Researcher: A tryptophan on a surface strand marks this site on the DUF1573 domain-containing protein from Thermonema, and the binder is a nanobody.

The target sequence is MRILLLAIGGLWGLLFHAKAQGRLVFSDSTYQLPHPLKKGQTAEVLLQCTNTGDAPVVIWQVQSSCYCVVSKKPTQAIAPGDSAYIQVSIQSEGLPTGPFRRHLLVISDAFPPEQLLCIEGVVEEKQ

The starting nanobody is DVQLQASGGGSVQAGGSLRLSCVASQNIGIFLSMGWYRQVPGSQRERVALIGLNGKAYAGSVEGRFTISRDNAKNSIYLQMNNLKPEDSAVYYCRAITFRYYWGQGTQVTVSS

Structure prediction before any mutation:
């Protein structure tokens, strides 16, 4: 059990009580696309996360660094011990040819509340 | 460095409206997320509203009453707060996130019954 202690006045009598808290752990903080994308193709990626805490977690928002990376988050709370997926579509038309790196920001009521993820890959020109 | 300047707080009666503004020192297009958080004494800051390239999100307690918006030309985000309730009283903070986290100084909102 993990204890998060906030030093706020009047909390001394509560220092030893566990507080329910969600925690999201992602399978990878950086996901490498397994195959190059040719211009005009879209890759679909499932990013797995697990709630390793003891309170439910709601994902508020997943934001990307460009319109070319679009995500769909779980709408239901993730119960303690459960896993869920963030579905990510990567649209090669919005990416430069060659290696690319793009970020996703996952915002939730877990601790930590903001988690930065990375997706990497390679885009090839059409023949 | 990014600087965030929040303004627009004040006192209103319940049912009233306020509009908060947050001006960034840089082009807001570089942020993954911008938004508003609020805090009452003795509580943690809570998320109120967020905006980014992929859309907006609101706390359930304010959905339908608050609207976040963005004006890239003015490097600003706004929070239109309608039908204010006493429980909306708090210090409201602007926040921006890229690969680093930025906070503005707060602006006080007080709603009297």
């Amino acid at each position: 059990m993990r204890i998060l202690l906030l030093a706020i006045g009047g909390l001394w009598g509560l220092l030893f009580h566990a507080k329910a808290q969600g925690r999201l752990v992602f399978s990878d903080s950086t996901y490498q696309l397994p195959h190059p994308l040719k211009k005009g193709q879209t890759a679909e990626v499932l990013l797995q996360c697990t709630n390793t805490g003891d309170a439910p977690v709601v994902i508020w928002q997943v934001q990307s660094s460009c319109y070319c990376v679009v995500s769909k988050k779980p709408t239901q709370a993730i119960a303690p011990g459960d896993s869920a997926y963030i579905q990510v579509s990567i649209q090669s038309e919005g990416l430069p040819t060659g290696p690319f790196r793009r970020h996703l920001l996952v915002i939730s009521d877990a601790f930590p509340p903001e988690q930065l993820l990375c997706i990497e890959g390679v885009v090839e020109e059409k023949q | 460095d990014v600087q965030l300047q929040a303004s627009g707080g004040g006192s209103v009666q319940a049912g009233g409206s306020l509009r908060l503004s947050c001006v960034a020192s840089q082009n807001i297009g570089i942020f993954l997320s911008m938004g508003w958080y609020r805090q009452v004494p003795g509580s943690q800051r809570e998320r109120v509203a967020l905006i980014g390239l992929n859309g907006k999100a609101y706390a359930g307690s304010v959905e339908g009453r608050f609207t976040i918006s963005r004006d890239n030309a003015k490097n600003s985000i706004y929070l239109q707060m309608n039908n204010l309730k006493p429980e909306d009283s708090a210090v409201y903070y602007c926040r921006a996130i890229t690969f680093r986290y930025y906070w503005g100084q707060g602006t006080q909102v007080t709603v009297s019954s």

How do they meet?

Modeller: Every structure and outcome here is a computed prediction, with nothing measured in a lab. Numbering is sequential along each chain, with no antibody scheme. The binder's CDR2 loop covers target Trp60 and Ile107 and hydrogen-bonds along the strand from Gln61 to Ser64. CDR1 and CDR3 share target Leu105, while binder Tyr37 and Arg95 hold target Glu114 by a hydrogen bond and a salt bridge. This design is our reference until a candidate beats it.

Researcher: Is threonine in place of the binder's Lys56 an upgrade?

Modeller: No, it's a predicted sideways move. Either residue at this CDR2 position only grazes target Gln61, so the positive charge seems to matter little. Lysine stays.

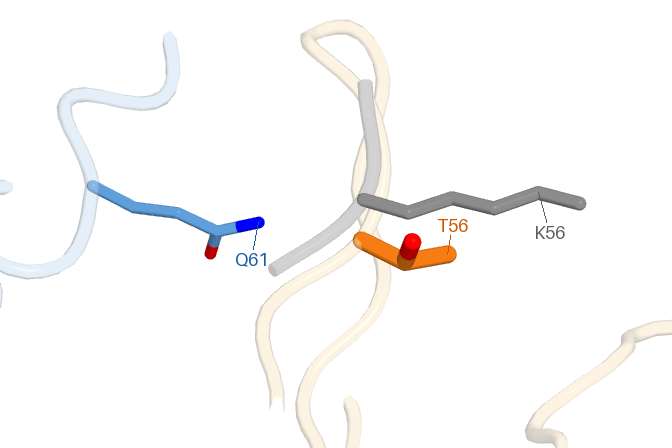
Threonine in place of Lys56 near target Gln61, with the old side chain gray, the new one orange and the target blue. In every panel, a dashed line is a polar contact in that particular model; the text follows the consensus of the predictions, so the two can differ.

Researcher: Does tryptophan in place of binder Leu50 help or hurt?

Modeller: It hurts predicted binding. This CDR2 leucine nestles against target Trp60, Gln61 and Ile107, whereas the candidate has no reliable placement. The double ring is probably too bulky for that space.

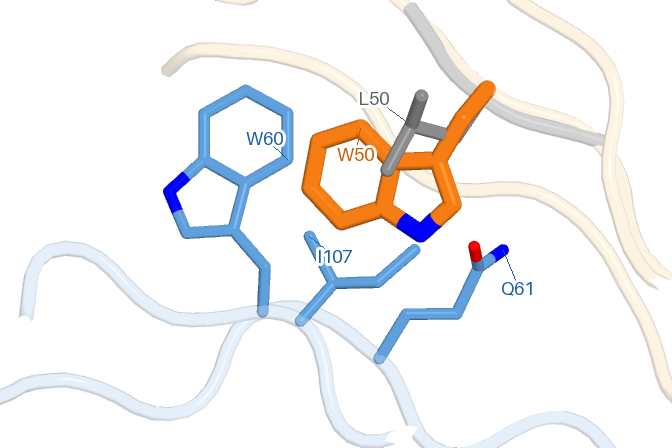
Tryptophan in place of Leu50, laid onto the reference pose, with target Trp60, Gln61 and Ile107.

Researcher: With glutamine in place of binder Asn54, would the complex be more or less stable?

Modeller: More stable, as modelled, so this becomes the reference. Both amides hydrogen-bond from CDR2 to target Ser64, but glutamine also reaches Val62 and bonds to the backbone of Val69, giving up the bond to Ser64's backbone. Its extra length plausibly helps. Elsewhere, binder Phe99 settles against target His103 and Leu116.

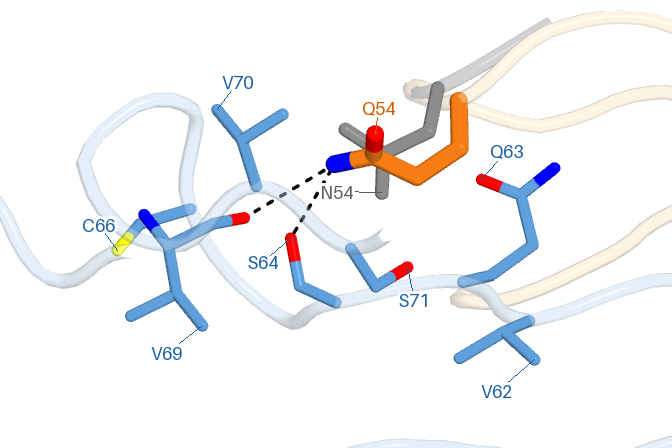
Glutamine in place of Asn54, with target Val62, Gln63, Ser64 and Val69.

Researcher: Is threonine in place of binder Ile51 an upgrade on that?

Modeller: No, the prediction is a sideways move, and isoleucine stays. Both only brush target Gln61 and Gln63, so a hydroxyl at this CDR2 position apparently has little to engage.

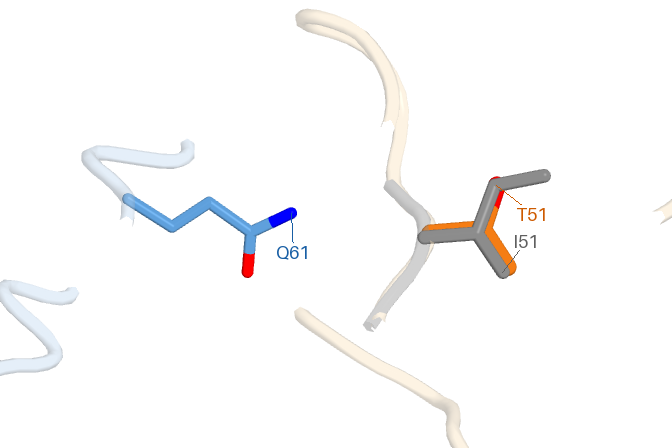
Threonine in place of Ile51, beside target Gln61.

Researcher: In CDR1, does histidine in place of Leu32 help or hurt?

Modeller: It's predicted to hurt. Leucine rests on target Ser65 and Leu105, and with histidine the pose becomes uncertain. A rigid, polar ring is likely a poorer partner for the target's leucine.

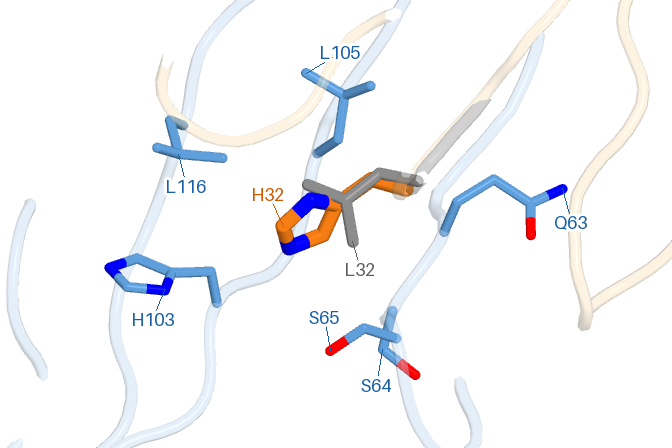
Histidine in place of Leu32, with target Ser65, His103 and Leu105.

Researcher: Would methionine in place of binder Gln54 make the complex more or less stable?

Modeller: About equally stable in the prediction, so glutamine stays. Methionine keeps the backbone hydrogen bond to target Gln63 and lies against Gln63, Ser64 and Tyr67. That packing may offset the lost bonds to Ser64 and Val69.

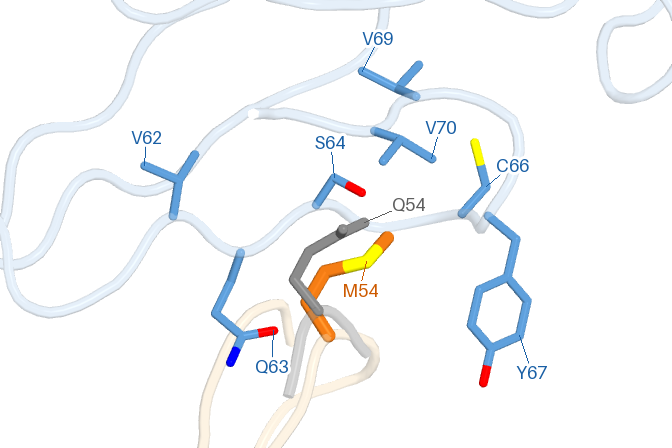
Methionine in place of Gln54, with target Gln63, Ser64, Tyr67 and Val69.

Researcher: Is glutamate in place of binder Tyr58 an upgrade?

Modeller: No, it's a large predicted downgrade, with no dependable pose. This CDR2 tyrosine only skims target Trp60, so its contacts don't explain the loss. The ring may support the nanobody's own structure.

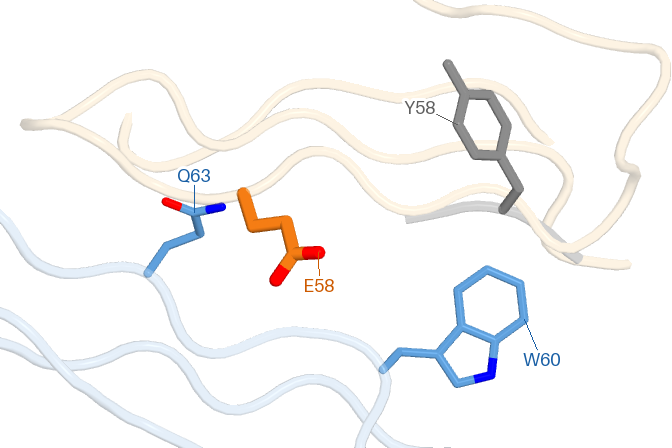
Glutamate in place of Tyr58, laid onto the reference pose, with target Trp60 and Gln63.

Researcher: Does tyrosine in place of binder Ser33 help or hurt?

Modeller: It hurts badly in the prediction. The small CDR1 serine sits just at the edge of contact with target Gln61, Leu105 and Ile107. Tyrosine leaves the binding position unresolved, perhaps because its ring crowds that gap.

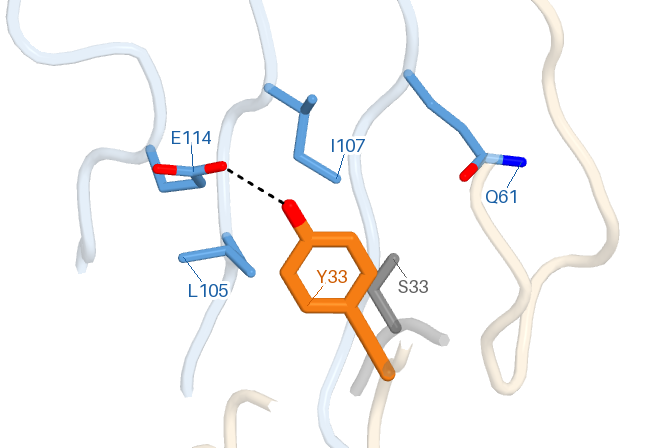
Tyrosine in place of Ser33, with target Gln61, Leu105, Ile107 and Glu114.

Researcher: Would tyrosine in place of binder Gly52 leave the complex more or less stable?

Modeller: Less stable, as computed. Glycine, in CDR2, hardly meets target Gln61 and Gln63. Tyrosine reaches target Leu105 and Ile107 and hydrogen-bonds to Glu114, but the pose shifts, and binder Arg47 loses its hold on target Ile107 and the Ser108 backbone. Making room for the ring seems to cost more than its contacts return.

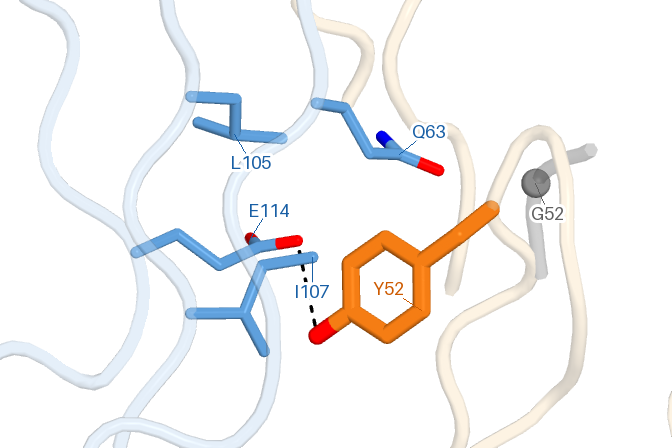
Tyrosine in place of Gly52, with the reference laid onto the new pose, near target Leu105, Ile107 and Glu114.

Researcher: Is leucine in place of binder Ala57 an upgrade?

Modeller: Yes, it's a predicted upgrade, and it joins Gln54 in the reference. Alanine at this CDR2 position touches only target Trp60, while leucine spans Trp60 and Ile107, probably burying more of that hydrophobic patch. Nearby contacts rearrange too: binder Arg47 leaves target Trp60, and binder Ser33 gains a hydrogen bond to target Gln63.

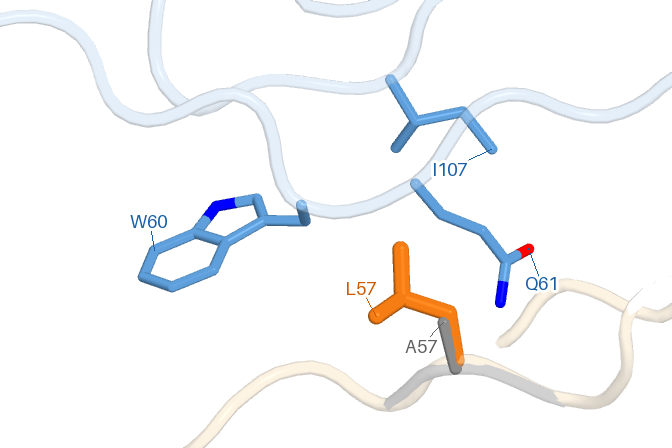
Leucine in place of Ala57, with the reference laid onto the new pose, near target Trp60 and Ile107.

Researcher: Does tyrosine in place of binder Gln54 help or hurt?

Modeller: It's expected to hurt. In the current reference, glutamine lies along target Gln63 and Ser64 and hydrogen-bonds to the serine. Tyrosine trades that for contact with target Ile107, which binder Arg47 loses. Since methionine is tolerated, the trouble is more likely the stiff, bulky ring than the missing amide.

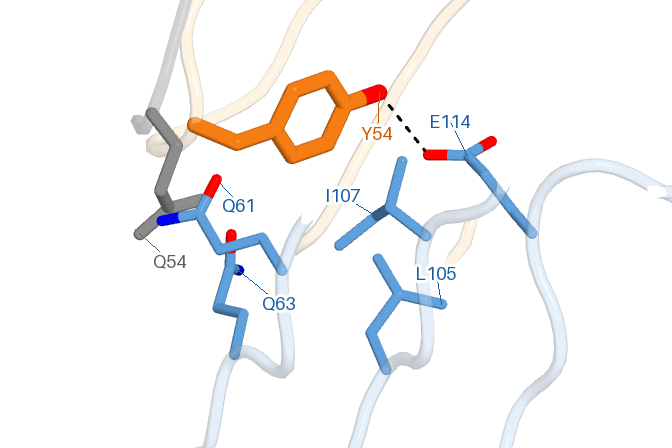
Tyrosine in place of Gln54, with the reference laid onto the new pose, near target Gln63 and Ile107.

Researcher: With asparagine in place of binder Leu53, is the complex more or less stable?

Modeller: Far less stable, by prediction. This CDR2 leucine leans on target Ser65, Cys66 and Tyr67, and asparagine yields no convincing arrangement. The two are similar in size, which suggests that nonpolar character matters here.

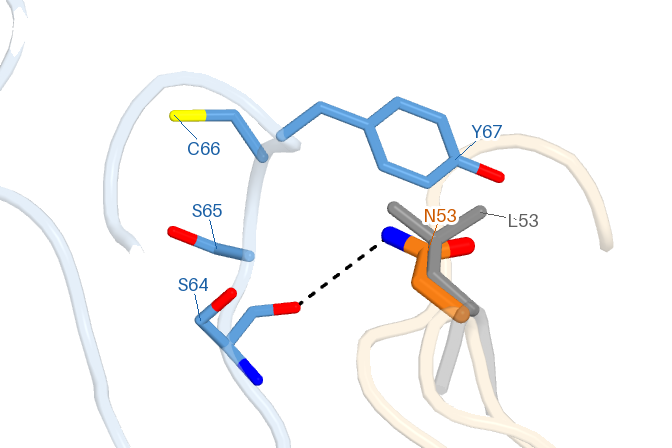
Asparagine in place of Leu53, with target Ser65, Cys66 and Tyr67.

Researcher: Is alanine in place of binder Leu50 an upgrade?

Modeller: No, it's a sideways move as modelled, so leucine stays. Alanine loses the contact with target Ile107 and finds no lasting replacement, while binder Arg95 and Tyr101 gain contacts with target Glu114 and Leu116, respectively. The position seems to accept a smaller side chain more readily than a larger one.

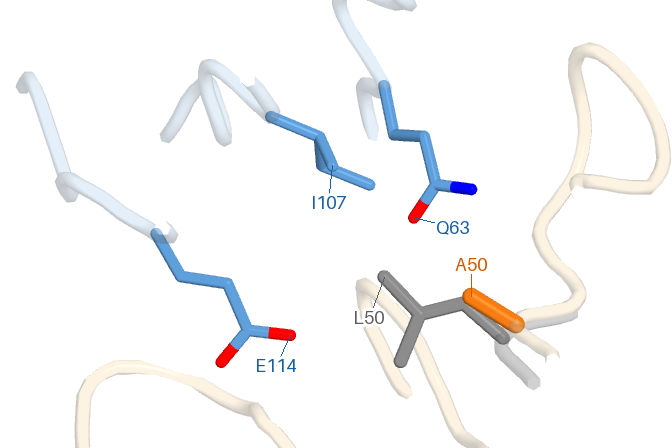
Alanine in place of Leu50, with target Gln63, Ile107 and Glu114.

Researcher: In CDR3, does serine in place of Phe99 help or hurt?

Modeller: It helps predicted binding and is carried forward. By now phenylalanine makes only glancing contact with target His103 and Leu116. Serine sits against that histidine, and binder Tyr101 gains a hydrogen bond to the target's Leu116 backbone. The smaller residue may let the loop seat more closely.

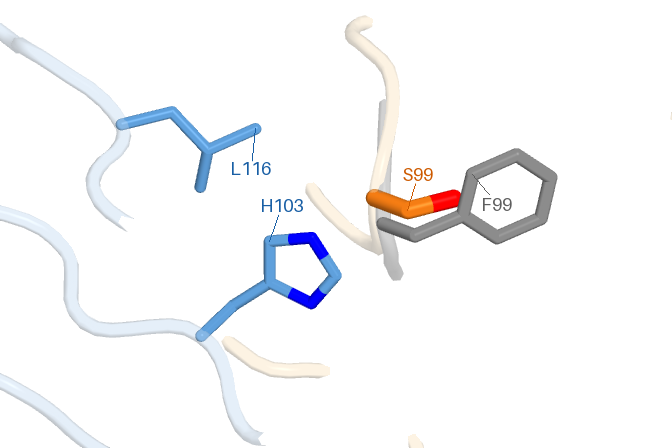
Serine in place of Phe99, with target His103 and Leu116.

Researcher: Would threonine in place of binder Gly52 make the complex more or less stable?

Modeller: More stable in the prediction, giving a new reference. Where glycine scarcely reaches target Gln63, threonine presses against Gln63 and Ile107 and hydrogen-bonds to Gln61. It appears to fill a space too tight for tyrosine, offering both a methyl and a hydroxyl. Binder Ser33 also switches its hydrogen bond from target Gln63 to Glu114, and binder Gln44 gains one to target Gln21.

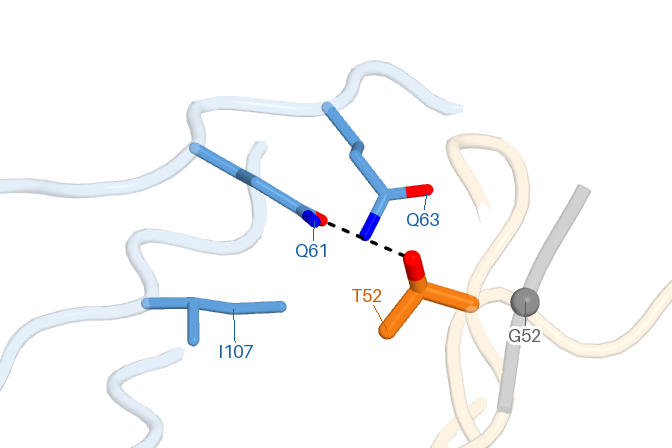
Threonine in place of Gly52, with the previous reference laid onto the new pose, near target Gln61, Gln63 and Ile107.

Researcher: Is phenylalanine in place of binder Tyr101 an upgrade?

Modeller: No, it's a steep predicted downgrade. The CDR3 ring still rests on target Leu116, but the hydrogen bond to that residue's backbone disappears, as do those from binder Ser33 and Gln44. The substitution removes only a hydroxyl, so that group probably helps position the wider interface.

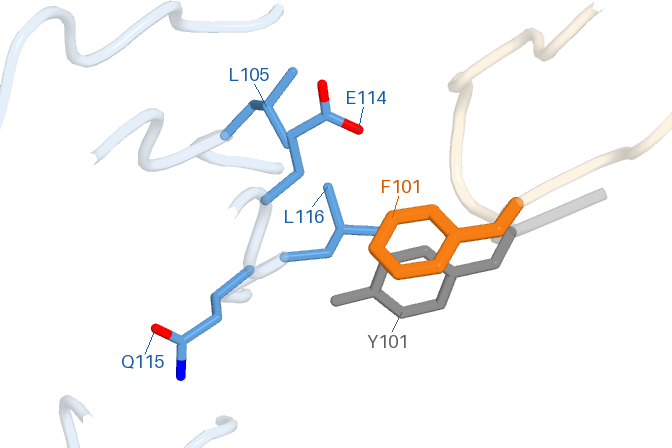
Phenylalanine in place of Tyr101, with target Glu114, Gln115 and Leu116.

Researcher: Which design comes out best overall?

Modeller: The nanobody carrying Thr52, Gln54, Leu57 and Ser99, which is predicted to bind far better than the start and has a confidently modelled interface. Its sequence is DVQLQASGGGSVQAGGSLRLSCVASQNIGIFLSMGWYRQVPGSQRERVALITLQGKLYAGSVEGRFTISRDNAKNSIYLQMNNLKPEDSAVYYCRAITSRYYWGQGTQVTVSS

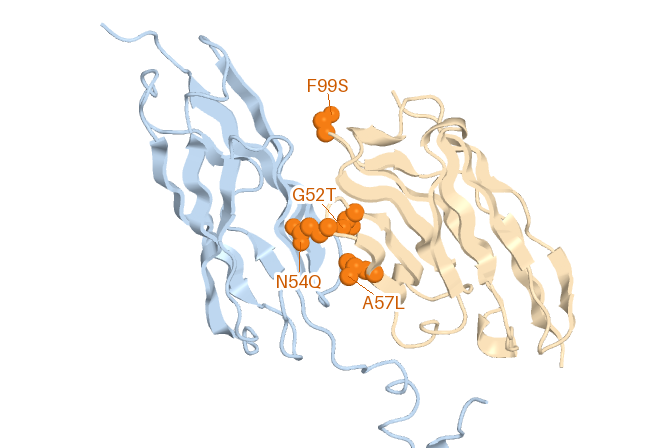
The whole final complex, with the target pale blue, the binder pale orange and side chains that differ from the start as orange spheres.

Researcher: What does this target want from a binder?

Modeller: The predictions favor nonpolar cover for its hydrophobic strand residues: binder Leu57 over target Trp60 and Ile107, and binder Leu32 and Ile97 on target Leu105. Along the target's Gln61 to Gln63 stretch, they favor a compact threonine at binder position 52, leucine at 53, and a long, flexible side chain such as glutamine or methionine at 54. In CDR3 they prefer a small serine at 99 beside target His103, and tyrosine at 101 bonding to the target's Leu116 backbone.

Target Glu114 is held by binder Ser33, Tyr37 and Arg95, while binder Arg47 meets target Trp60 and the Ser108 backbone, although no candidate tests binder positions 37, 47, 95 or 97. Binder positions 51 and 56 tolerate threonine, and 50 tolerates alanine. The predictions argue against large aromatic rings at binder positions 33, 50, 52 and 54, polar replacements for Leu32 or Leu53, glutamate in place of Tyr58, and removing the hydroxyl of Tyr101.